# Mutating a minibinder against dTDP-4-dehydrorhamnose 3,5-epimerase

The target was bacterial dTDP-4-dehydrorhamnose 3,5-epimerase.

Target sequence: MSLVVIRSLGLDGVLEILPGRIEDERGFFSETWNERKLAEAGIALHFVQDNHSFSAAKGVLRGLHHQLSPYAQDKLVRVIRGAIFDVAVDIRRGSPTFAQWVAAEVSARKWNQILIPKGFSHGFLTLEPNTEVIYKVTNPYSPAYDRSIRFDDPEIAIAWPLPVAEFQLSGKDAAAPPLGQAELFNFPVEGARL

Starting binder sequence: MSLVLRLAAFFREAVEEARERLREAIRRLREARRSGSSEEEIAEAERQVRRARRVLNQRRRALRQYIRINREELERALSQ

This is the structural model for those sequences.
Amino acid sequence: MSLVVIRSLGLDGVLEILPGRIEDERGFFSETWNERKLAEAGIALHFVQDNHSFSAAKGVLRGLHHQLSPYAQDKLVRVIRGAIFDVAVDIRRGSPTFAQWVAAEVSARKWNQILIPKGFSHGFLTLEPNTEVIYKVTNPYSPAYDRSIRFDDPEIAIAWPLPVAEFQLSGKDAAAPPLGQAELFNFPVEGARL
Amino acid sequence: MSLVLRLAAFFREAVEEARERLREAIRRLREARRSGSSEEEIAEAERQVRRARRVLNQRRRALRQYIRINREELERALSQ
Repeated sequence: MSLVVIRSLGLDGVLEILPGRIEDERGFFSETWNERKLAEAGIALHFVQDNHSFSAAKGVLRGLHHQLSPYAQDKLVRVIRGAIFDVAVDIRRGSPTFAQWVAAEVSARKWNQILIPKGFSHGFLTLEPNTEVIYKVTNPYSPAYDRSIRFDDPEIAIAWPLPVAEFQLSGKDAAAPPLGQAELFNFPVEGARL
Repeated sequence: MSLVLRLAAFFREAVEEARERLREAIRRLREARRSGSSEEEIAEAERQVRRARRVLNQRRRALRQYIRINREELERALSQ
């Protein structure tokens, strides 16, 4: 079958994963996640819940989000229609890369995925209308542990590639606390993949 | 223009914006020292220079990573 490609995005454990596609006259087939094969490649994760979002507009921003321990989540994010600018922020106090971020374009055209490890806060901005995002998580949604950080925190200083005037956010995301008032992780994160 | 070229241009612009903000912060610090501003005002200007430099460094890192990760796609897009 097609060879999966795995690349580091430059922060500890944040990866781009490119699954192969097998094409014929009908279209294509793709193994978008295979637990055993990825474990053999050093990515030993067990996902327990899949989520699907549809965003009608370009400029929809969701995040930054994380769940605290013991419900911390690894996330594997892919796009089946459209494109997003996907951001992972290191929020592990004491980490050598604390408050640093990386981003990737994740899109149906590229057929790539981003893996965001436990200890990071996650958000994305839609770059096209009618964007559909699917992501897997290693712990189920737990509202008592769900936390947010404002997308425009000045210490994190994420460079979002659209004007803020175009953004659409939920009320919750718009009202999220800044980094200095948010509940975070301590480095190292218990149970985290390295 | 392809998305890969638009994002590359965006990252370059983000670096230039951060560089201009650093230059402005440095100018304000020098003016505060020259004009005899209070110790508190000078300390605040110094903090603003440090903040602007951190942002510049992060934006430079983001640009370098984007180019490294997308080198083949960028080369194809530029040769088309």

All structures and outcomes here came from computational prediction, and none was measured.

## Trial 1: Leu7Tyr, Phe10Trp, Arg51His and Arg59Asp

Mutating binder leucine 7 to tyrosine, phenylalanine 10 to tryptophan, arginine 51 to histidine and arginine 59 to aspartate was predicted to be severely damaging. In the starting binder's first helix, Leu7 had rested against target Glu105 and Pro161, and Phe10 against Ala159, Trp160 and Pro161. In its second helix, Arg59 had touched target Ala159, while Arg51 grazed Glu155. The variant could not be placed reliably on the target, and no single mutation could be blamed.

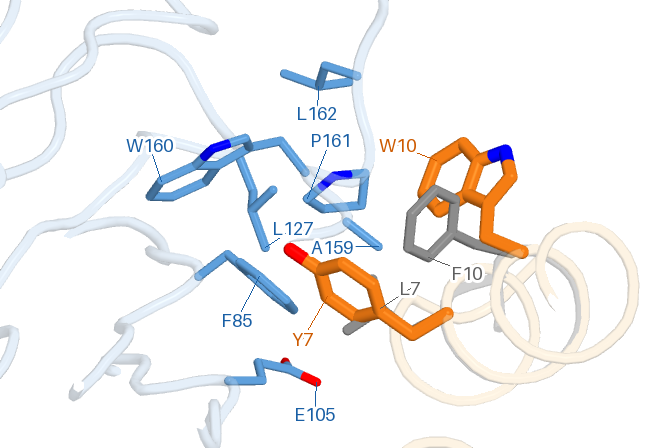
Leu7Tyr and Phe10Trp overlaid on the earlier pose, with old side chains gray, new ones orange and target residues, including Glu105, Trp160 and Pro161, blue. Only one of the repeated predictions is pictured each time, with dashes for its possible hydrogen bonds; some don't hold up in repeat predictions, and the text doesn't count them.

## Trial 2: Arg61Leu

Changing binder arginine 61 to leucine sharply reduced predicted binding. Arg61 had lain against target Gln100 and hydrogen-bonded to it, whereas the variant had no dependable binding position. Leucine's shorter, nonpolar side chain cannot make that bond, which suggested that this polar contact helped anchor the binder.

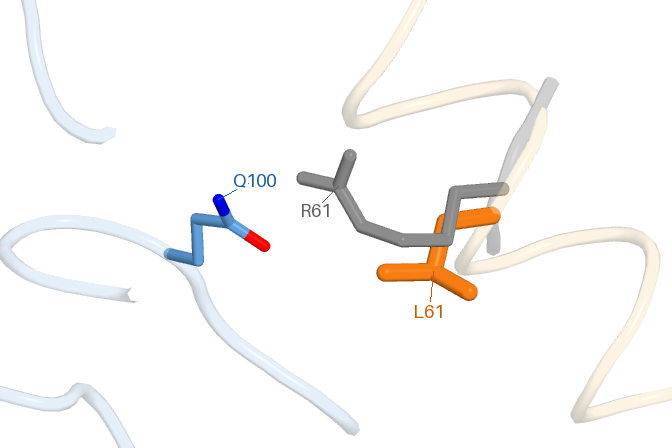
Arg61Leu beside target Gln100.

## Trial 3: Phe10Tyr and Glu73Asn

The predicted effect of binder phenylalanine 10 to tyrosine with glutamate 73 to asparagine was strongly negative. Tyrosine added a hydroxyl to a ring that had faced nonpolar target residues, and neutral asparagine could not reproduce Glu73's salt bridge to target Arg109. Either might have mattered, but no trustworthy complex emerged. The starting binder remained the best design so far.

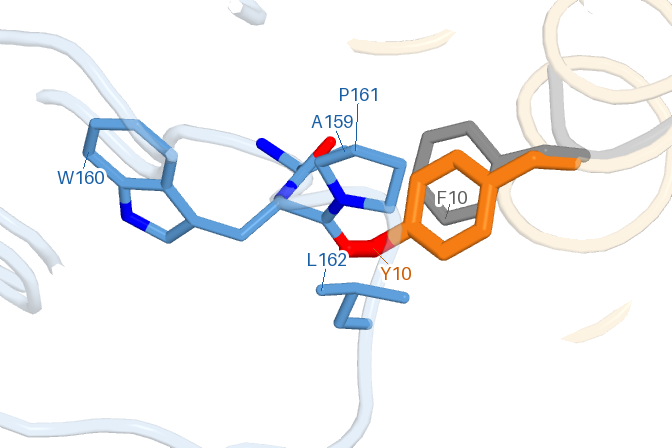
Phe10Tyr near target Ala159, Trp160 and Pro161.

## Trial 4: Ala62Asn and Ile69Val

Together, binder alanine 62 to asparagine and isoleucine 69 to valine were predicted to improve binding greatly. Asn62 kept alanine's contact with target Trp101 and added a hydrogen bond to its backbone. Val69, like isoleucine, touched target Leu9 and bonded through its own backbone to Arg7.

Binder Arg54, Gln58 and Arg59 also gained hydrogen bonds to the target backbone at Glu155, Trp101 and Ala157, respectively. The second helix may have seated better as a whole, though neither mutation was tested alone. Both were carried forward.

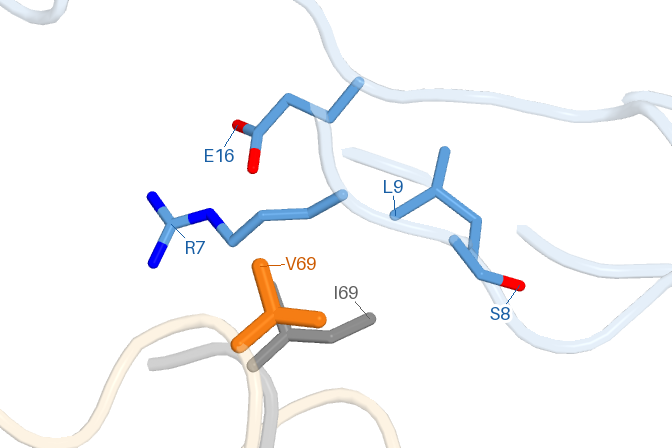
Ile69Val beside target Arg7, Ser8 and Leu9.

## Trial 5: Arg54Ala and Gln65Val

Binder arginine 54 to alanine and glutamine 65 to valine left predicted binding essentially unchanged. Ala54 gave up a salt bridge and backbone hydrogen bond with target Glu155, and binder Arg51 lost its bridge to the same residue. Val65 still touched target Leu9 but lacked glutamine's bond to its backbone. These bonds were perhaps dispensable, or the mutations offset each other. Neither was kept.

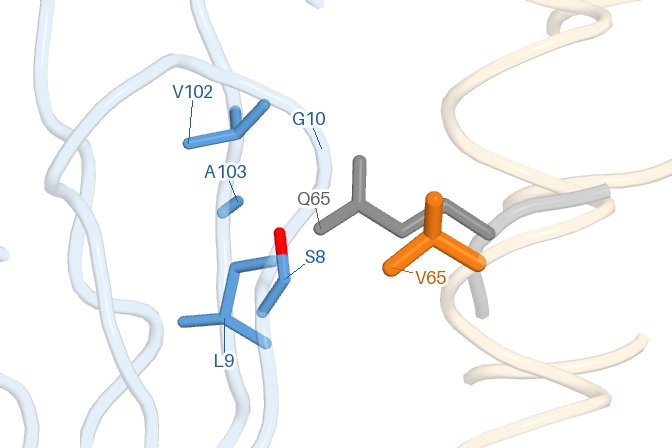
Gln65Val near target Ser8, Leu9 and Gly10.

## Trial 6: Leu7Lys and Glu73Gln

Switching binder leucine 7 to lysine and glutamate 73 to glutamine was predicted to impair binding severely, and left the binder's placement uncertain. Leu7 had nestled against target Glu105 and Pro161, where burying a charge could be costly despite the nearby acid. Glu73 only brushed target Lys110 in the best design so far, but its replacement could also have contributed.

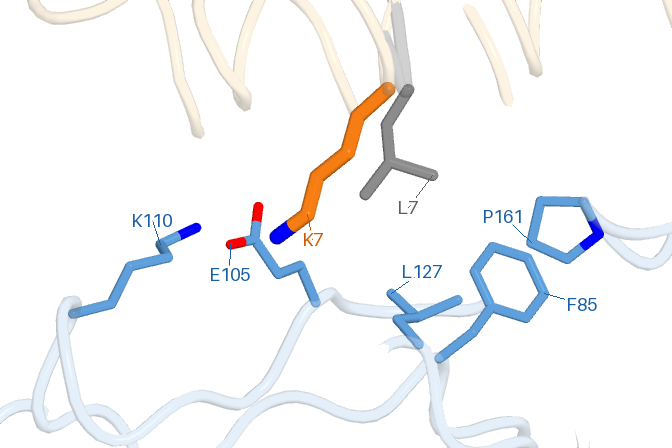
Leu7Lys overlaid on the earlier pose, near target Phe85, Glu105 and Pro161.

## Trial 7: Phe10Leu and Asn62Ala

With binder phenylalanine 10 to leucine and asparagine 62 to alanine, predicted binding was greatly reduced. No reliable complex was obtained. Alanine could not make Asn62's side-chain bond to the backbone of target Trp101, and leucine replaced a ring touching target Phe85 and the Ala159–Pro161 loop. The starting binder had docked with Ala62, so that reversal was probably not the whole explanation.

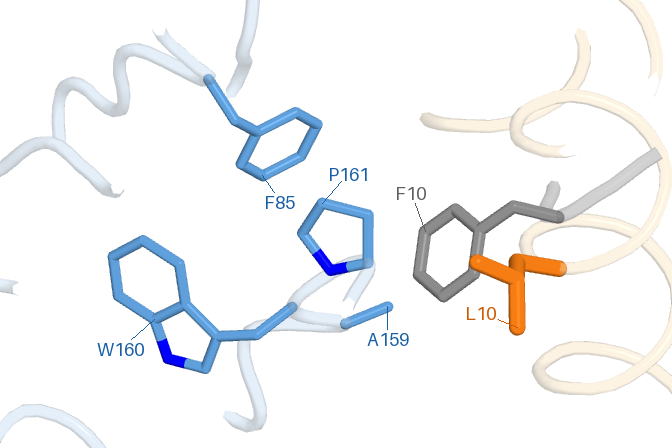
Phe10Leu near target Phe85, Trp160 and Pro161.

## Trial 8: Arg59Pro and Arg61Gln

Binder arginine 59 to proline and arginine 61 to glutamine had a large negative predicted effect. The arginines had bonded to the target's Ala157 backbone and Gln100, respectively, and without them the binder found no convincing position. Proline lacks the backbone NH that a helix needs and may have distorted this one, while glutamine may have lacked the reach of Arg61.

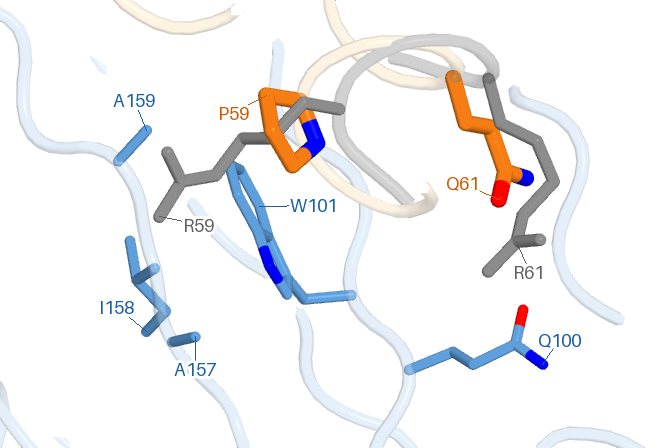
Arg59Pro and Arg61Gln near target Gln100, Trp101 and Ala157.

## Trial 9: Gln58Asn

Shortening binder glutamine 58 to asparagine was predicted to be advantageous. Asn58 preserved the contacts with target Gln100 and Trp101, including the bond to the Trp101 backbone. The differences lay elsewhere: binder Arg61 and Asn62 gained bonds to the target backbone at Trp101 and Ala103, and binder Tyr66 bonded to target Glu105, although Arg54 lost its bond to the target's Glu155 backbone.

Holding the same amide on a shorter stalk plausibly let its neighbors settle closer. Asn58 joined the best design so far.

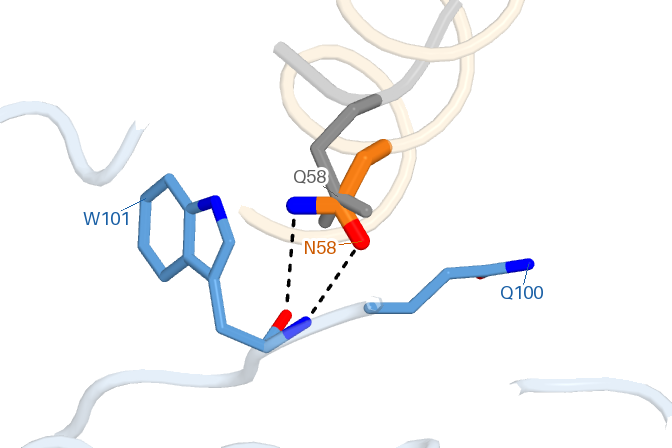
Gln58Asn beside target Gln100 and Trp101.

## Trial 10: Leu3Tyr and Arg51Met

Predicted binding was reduced by binder leucine 3 to tyrosine with arginine 51 to methionine. Tyr3 touched target Glu105 and Leu127, as leucine had. Met51 stayed against target Glu155 but could not form arginine's salt bridge. The recently gained bonds to target Ala103 and Glu105 also disappeared, so added bulk, lost charge or both may have shifted the binder.

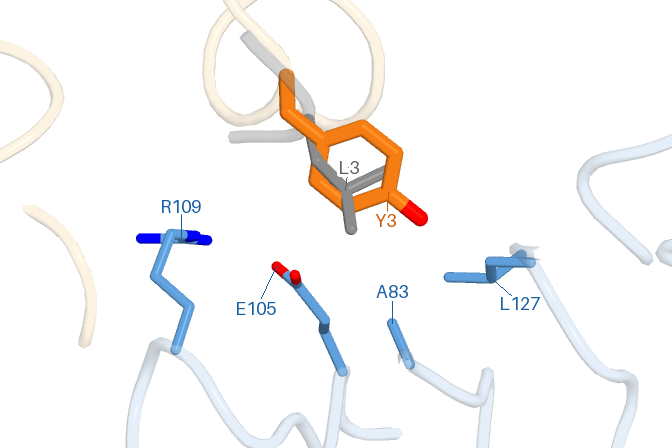
Leu3Tyr near target Glu105 and Leu127.

## Trial 11: Ala8Leu, Phe10Val, Arg47Tyr and Gln65Val

This trial combined binder alanine 8 to leucine, phenylalanine 10 to valine, arginine 47 to tyrosine and glutamine 65 to valine, and the predicted effect was positive. Tyr47 hydrogen-bonded to target Glu155, whereas arginine had made no lasting contact. Val10 retained only target Pro161, while binder Leu7 now reached target Phe85. Val65 kept target Leu9 but left Gly10, and binder position 8 remained off the interface.

Binder Asn58 and Asn62 no longer lay snugly against target Trp101, though Asn58 gained a hydrogen bond to it. Credit for this rearrangement could not be assigned to any one mutation. All four were carried forward.

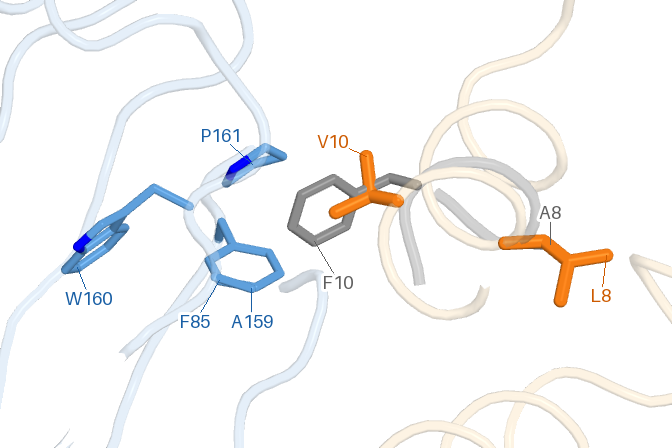
Phe10Val and Ala8Leu, shown with target Phe85, Trp160 and Pro161.

## Trial 12: Arg51Leu

Binder arginine 51 to leucine was predicted to be tolerated, with no clear gain, and was not kept. Arginine had touched target Pro154 and formed a salt bridge with Glu155; leucine simply leaned on Glu155. New contacts from binder Phe11 to target Trp101, and from binder Arg21 to the target's Pro154 backbone, may have compensated.

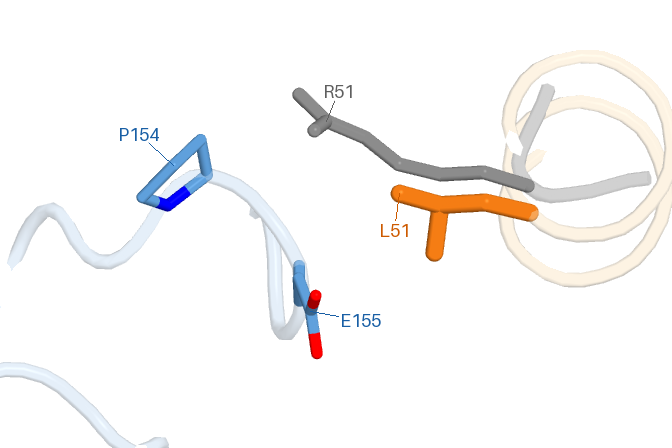
Arg51Leu beside target Pro154 and Glu155.

## Trial 13: Val65Lys

Mutating binder valine 65 to lysine was predicted to be highly damaging. Lysine still touched target Leu9 and also reached Gly10, but binder Arg61 lost its contacts with target Gly10, Leu11 and the Trp101 backbone. Positions 61 and 65 lie a helical turn apart, so the new positive charge may have pushed the arginine aside. That would fit the acceptance of uncharged glutamine and valine here.

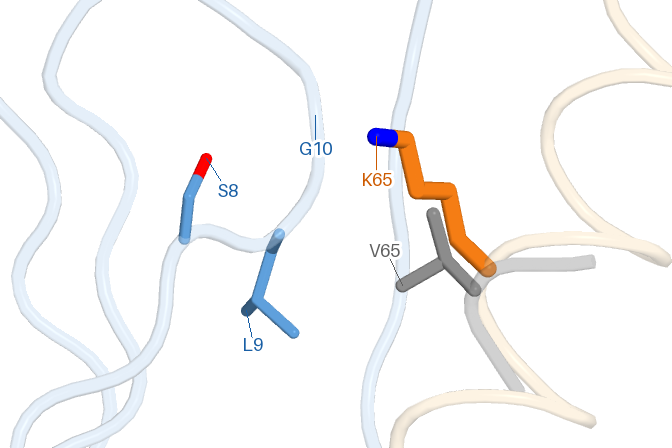
Val65Lys near target Ser8, Leu9 and Gly10.

## Trial 14: Val69Trp

Predicted binding was about the same after binder valine 69 to tryptophan. Valine's backbone bond to target Arg7 gave way to packing against Arg7 and a bond to the Ser8 backbone. Meanwhile, binder Arg61 and Arg68 lost their bonds to the target backbone at Trp101 and Ser8. Gains and losses apparently balanced, and Val69 stayed.

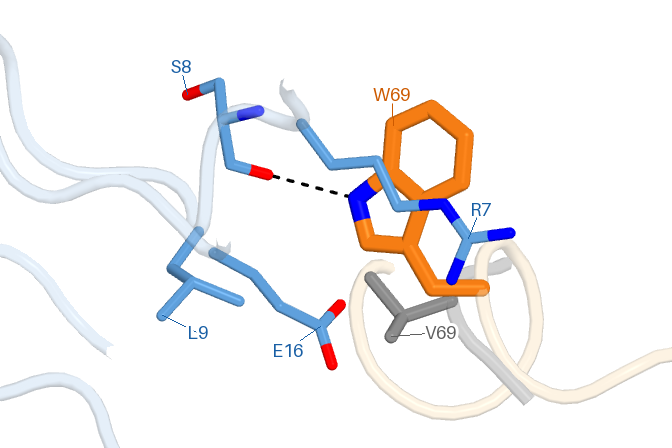
Val69Trp near target Arg7, Ser8 and Glu16.

## Trial 15: Phe11Gln, Tyr47Phe, Arg51Gln and Glu73Val

Binder phenylalanine 11 to glutamine, tyrosine 47 to phenylalanine, arginine 51 to glutamine and glutamate 73 to valine were together predicted to impair binding greatly. They removed the ring resting on target Phe85, the hydroxyl and charge engaging target Glu155, and the acid paired with target Arg109. The variant's position was too uncertain to show which loss mattered most.

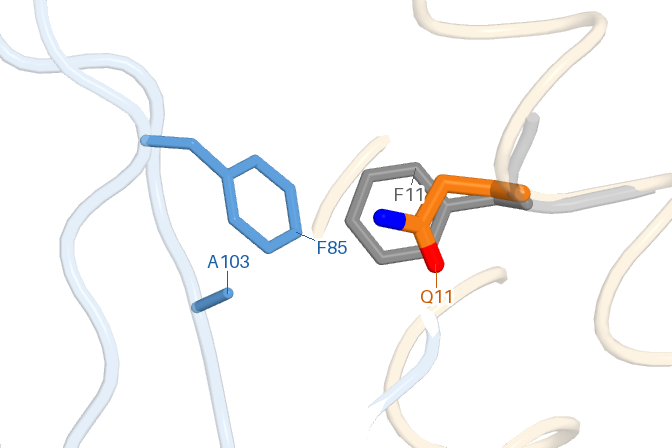
Phe11Gln overlaid on the earlier pose, near target Phe85 and Ala103.

## Trial 16: Leu29Phe, Arg59Trp, Arg68Glu and Leu74Ile

A strongly negative predicted effect followed binder leucine 29 to phenylalanine, arginine 59 to tryptophan, arginine 68 to glutamate and leucine 74 to isoleucine. Trp59 kept the bond to the target's Ala157 backbone and added packing against Trp101 and Ala159. Glu68 lost arginine's bond to the target's Ser8 backbone, and binder Asn58 lost a bond to target Trp101. Binder positions 29 and 74 stayed off the interface. These mixed changes did not explain so large a drop.

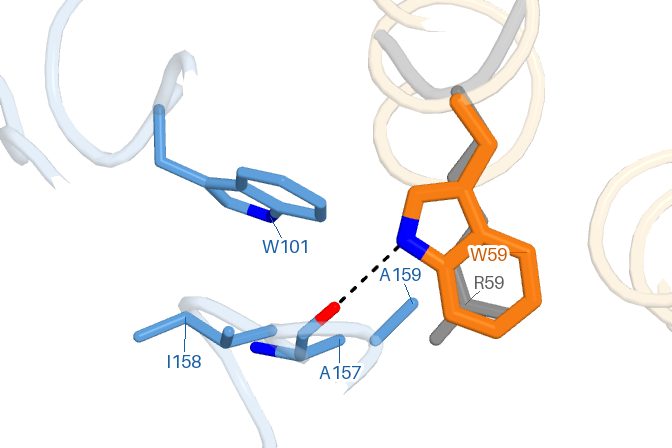
Arg59Trp near target Trp101, Ala157 and Ala159.

## Trial 17: Arg61Glu and Asn62Arg

Changing binder arginine 61 to glutamate and asparagine 62 to arginine reduced predicted binding steeply. Glu61 lost all of arginine's contacts with target Gly10, Leu11, Gln100 and Trp101. Arg62 kept the bond to the target's Trp101 backbone and lay against Trp101 and Val102, but binder Asn58 lost its bonds to Trp101. The result was consistent with a need for Arg61, although the bulkier Arg62 may have contributed.

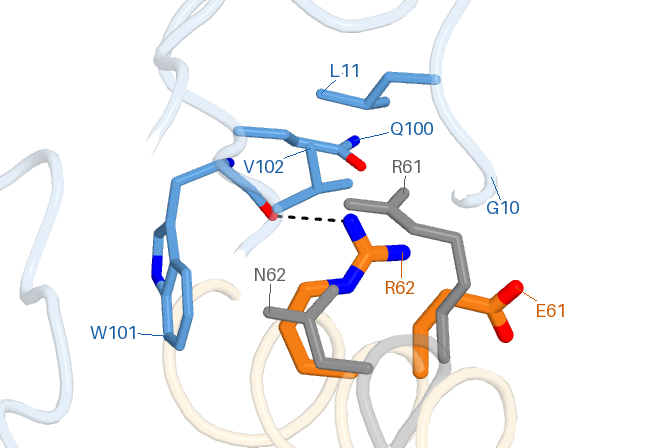
Asn62Arg and Arg61Glu near target Gln100, Trp101 and Val102.

## The final design

The best design overall came from trial 11 and carried the new residues Leu8, Val10, Tyr47, Asn58, Asn62, Val65 and Val69. Its interface was modelled with confidence, and its predicted binding was greatly improved over the start.

Final sequence: MSLVLRLLAVFREAVEEARERLREAIRRLREARRSGSSEEEIAEAEYQVRRARRVLNNRRRNLRVYIRVNREELERALSQ

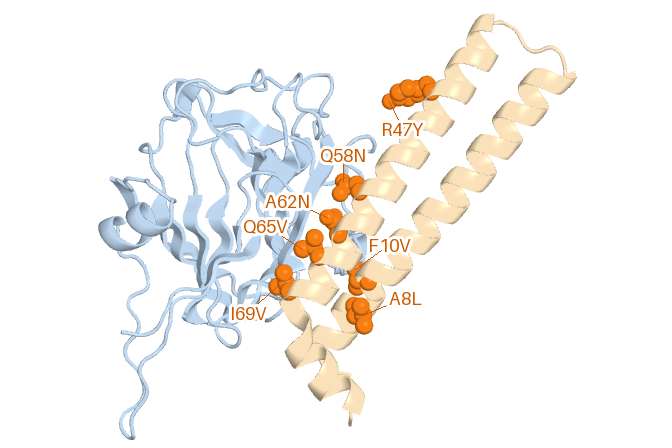
The final complex, with the target pale blue, the binder pale orange and side chains that differ from the start as orange spheres.

## What this target wants from a binder

The predictions favored a helix hydrogen-bonded to target Gln100 and the Trp101 backbone. On the binder, that meant arginine at 61 and short amides at 58 and 62. Single mutations supported Arg61 and Asn58, whereas Asn62 was tested only in combination.

On the binder's first helix, the favored residues were nonpolar: Leu3, Leu7, Val10 and Phe11 covered target Phe85, Leu127 and Pro161. Larger or more polar replacements fared poorly, though always alongside other mutations. Binder position 65 suited an uncharged side chain against target Leu9.

At the edges, binder Tyr47, Arg51 and Arg54 engaged target Glu155, but the salt bridges appeared replaceable, and position 69 had room for tryptophan. Binder Arg59, bonded to the target's Ala157 backbone, and Glu73, paired with target Arg109, seemed worth keeping, although neither was changed alone.

The predictions argued most directly against replacing binder Arg61 or placing lysine beside it at 65, and more tentatively against proline in the second helix or a charge at position 7.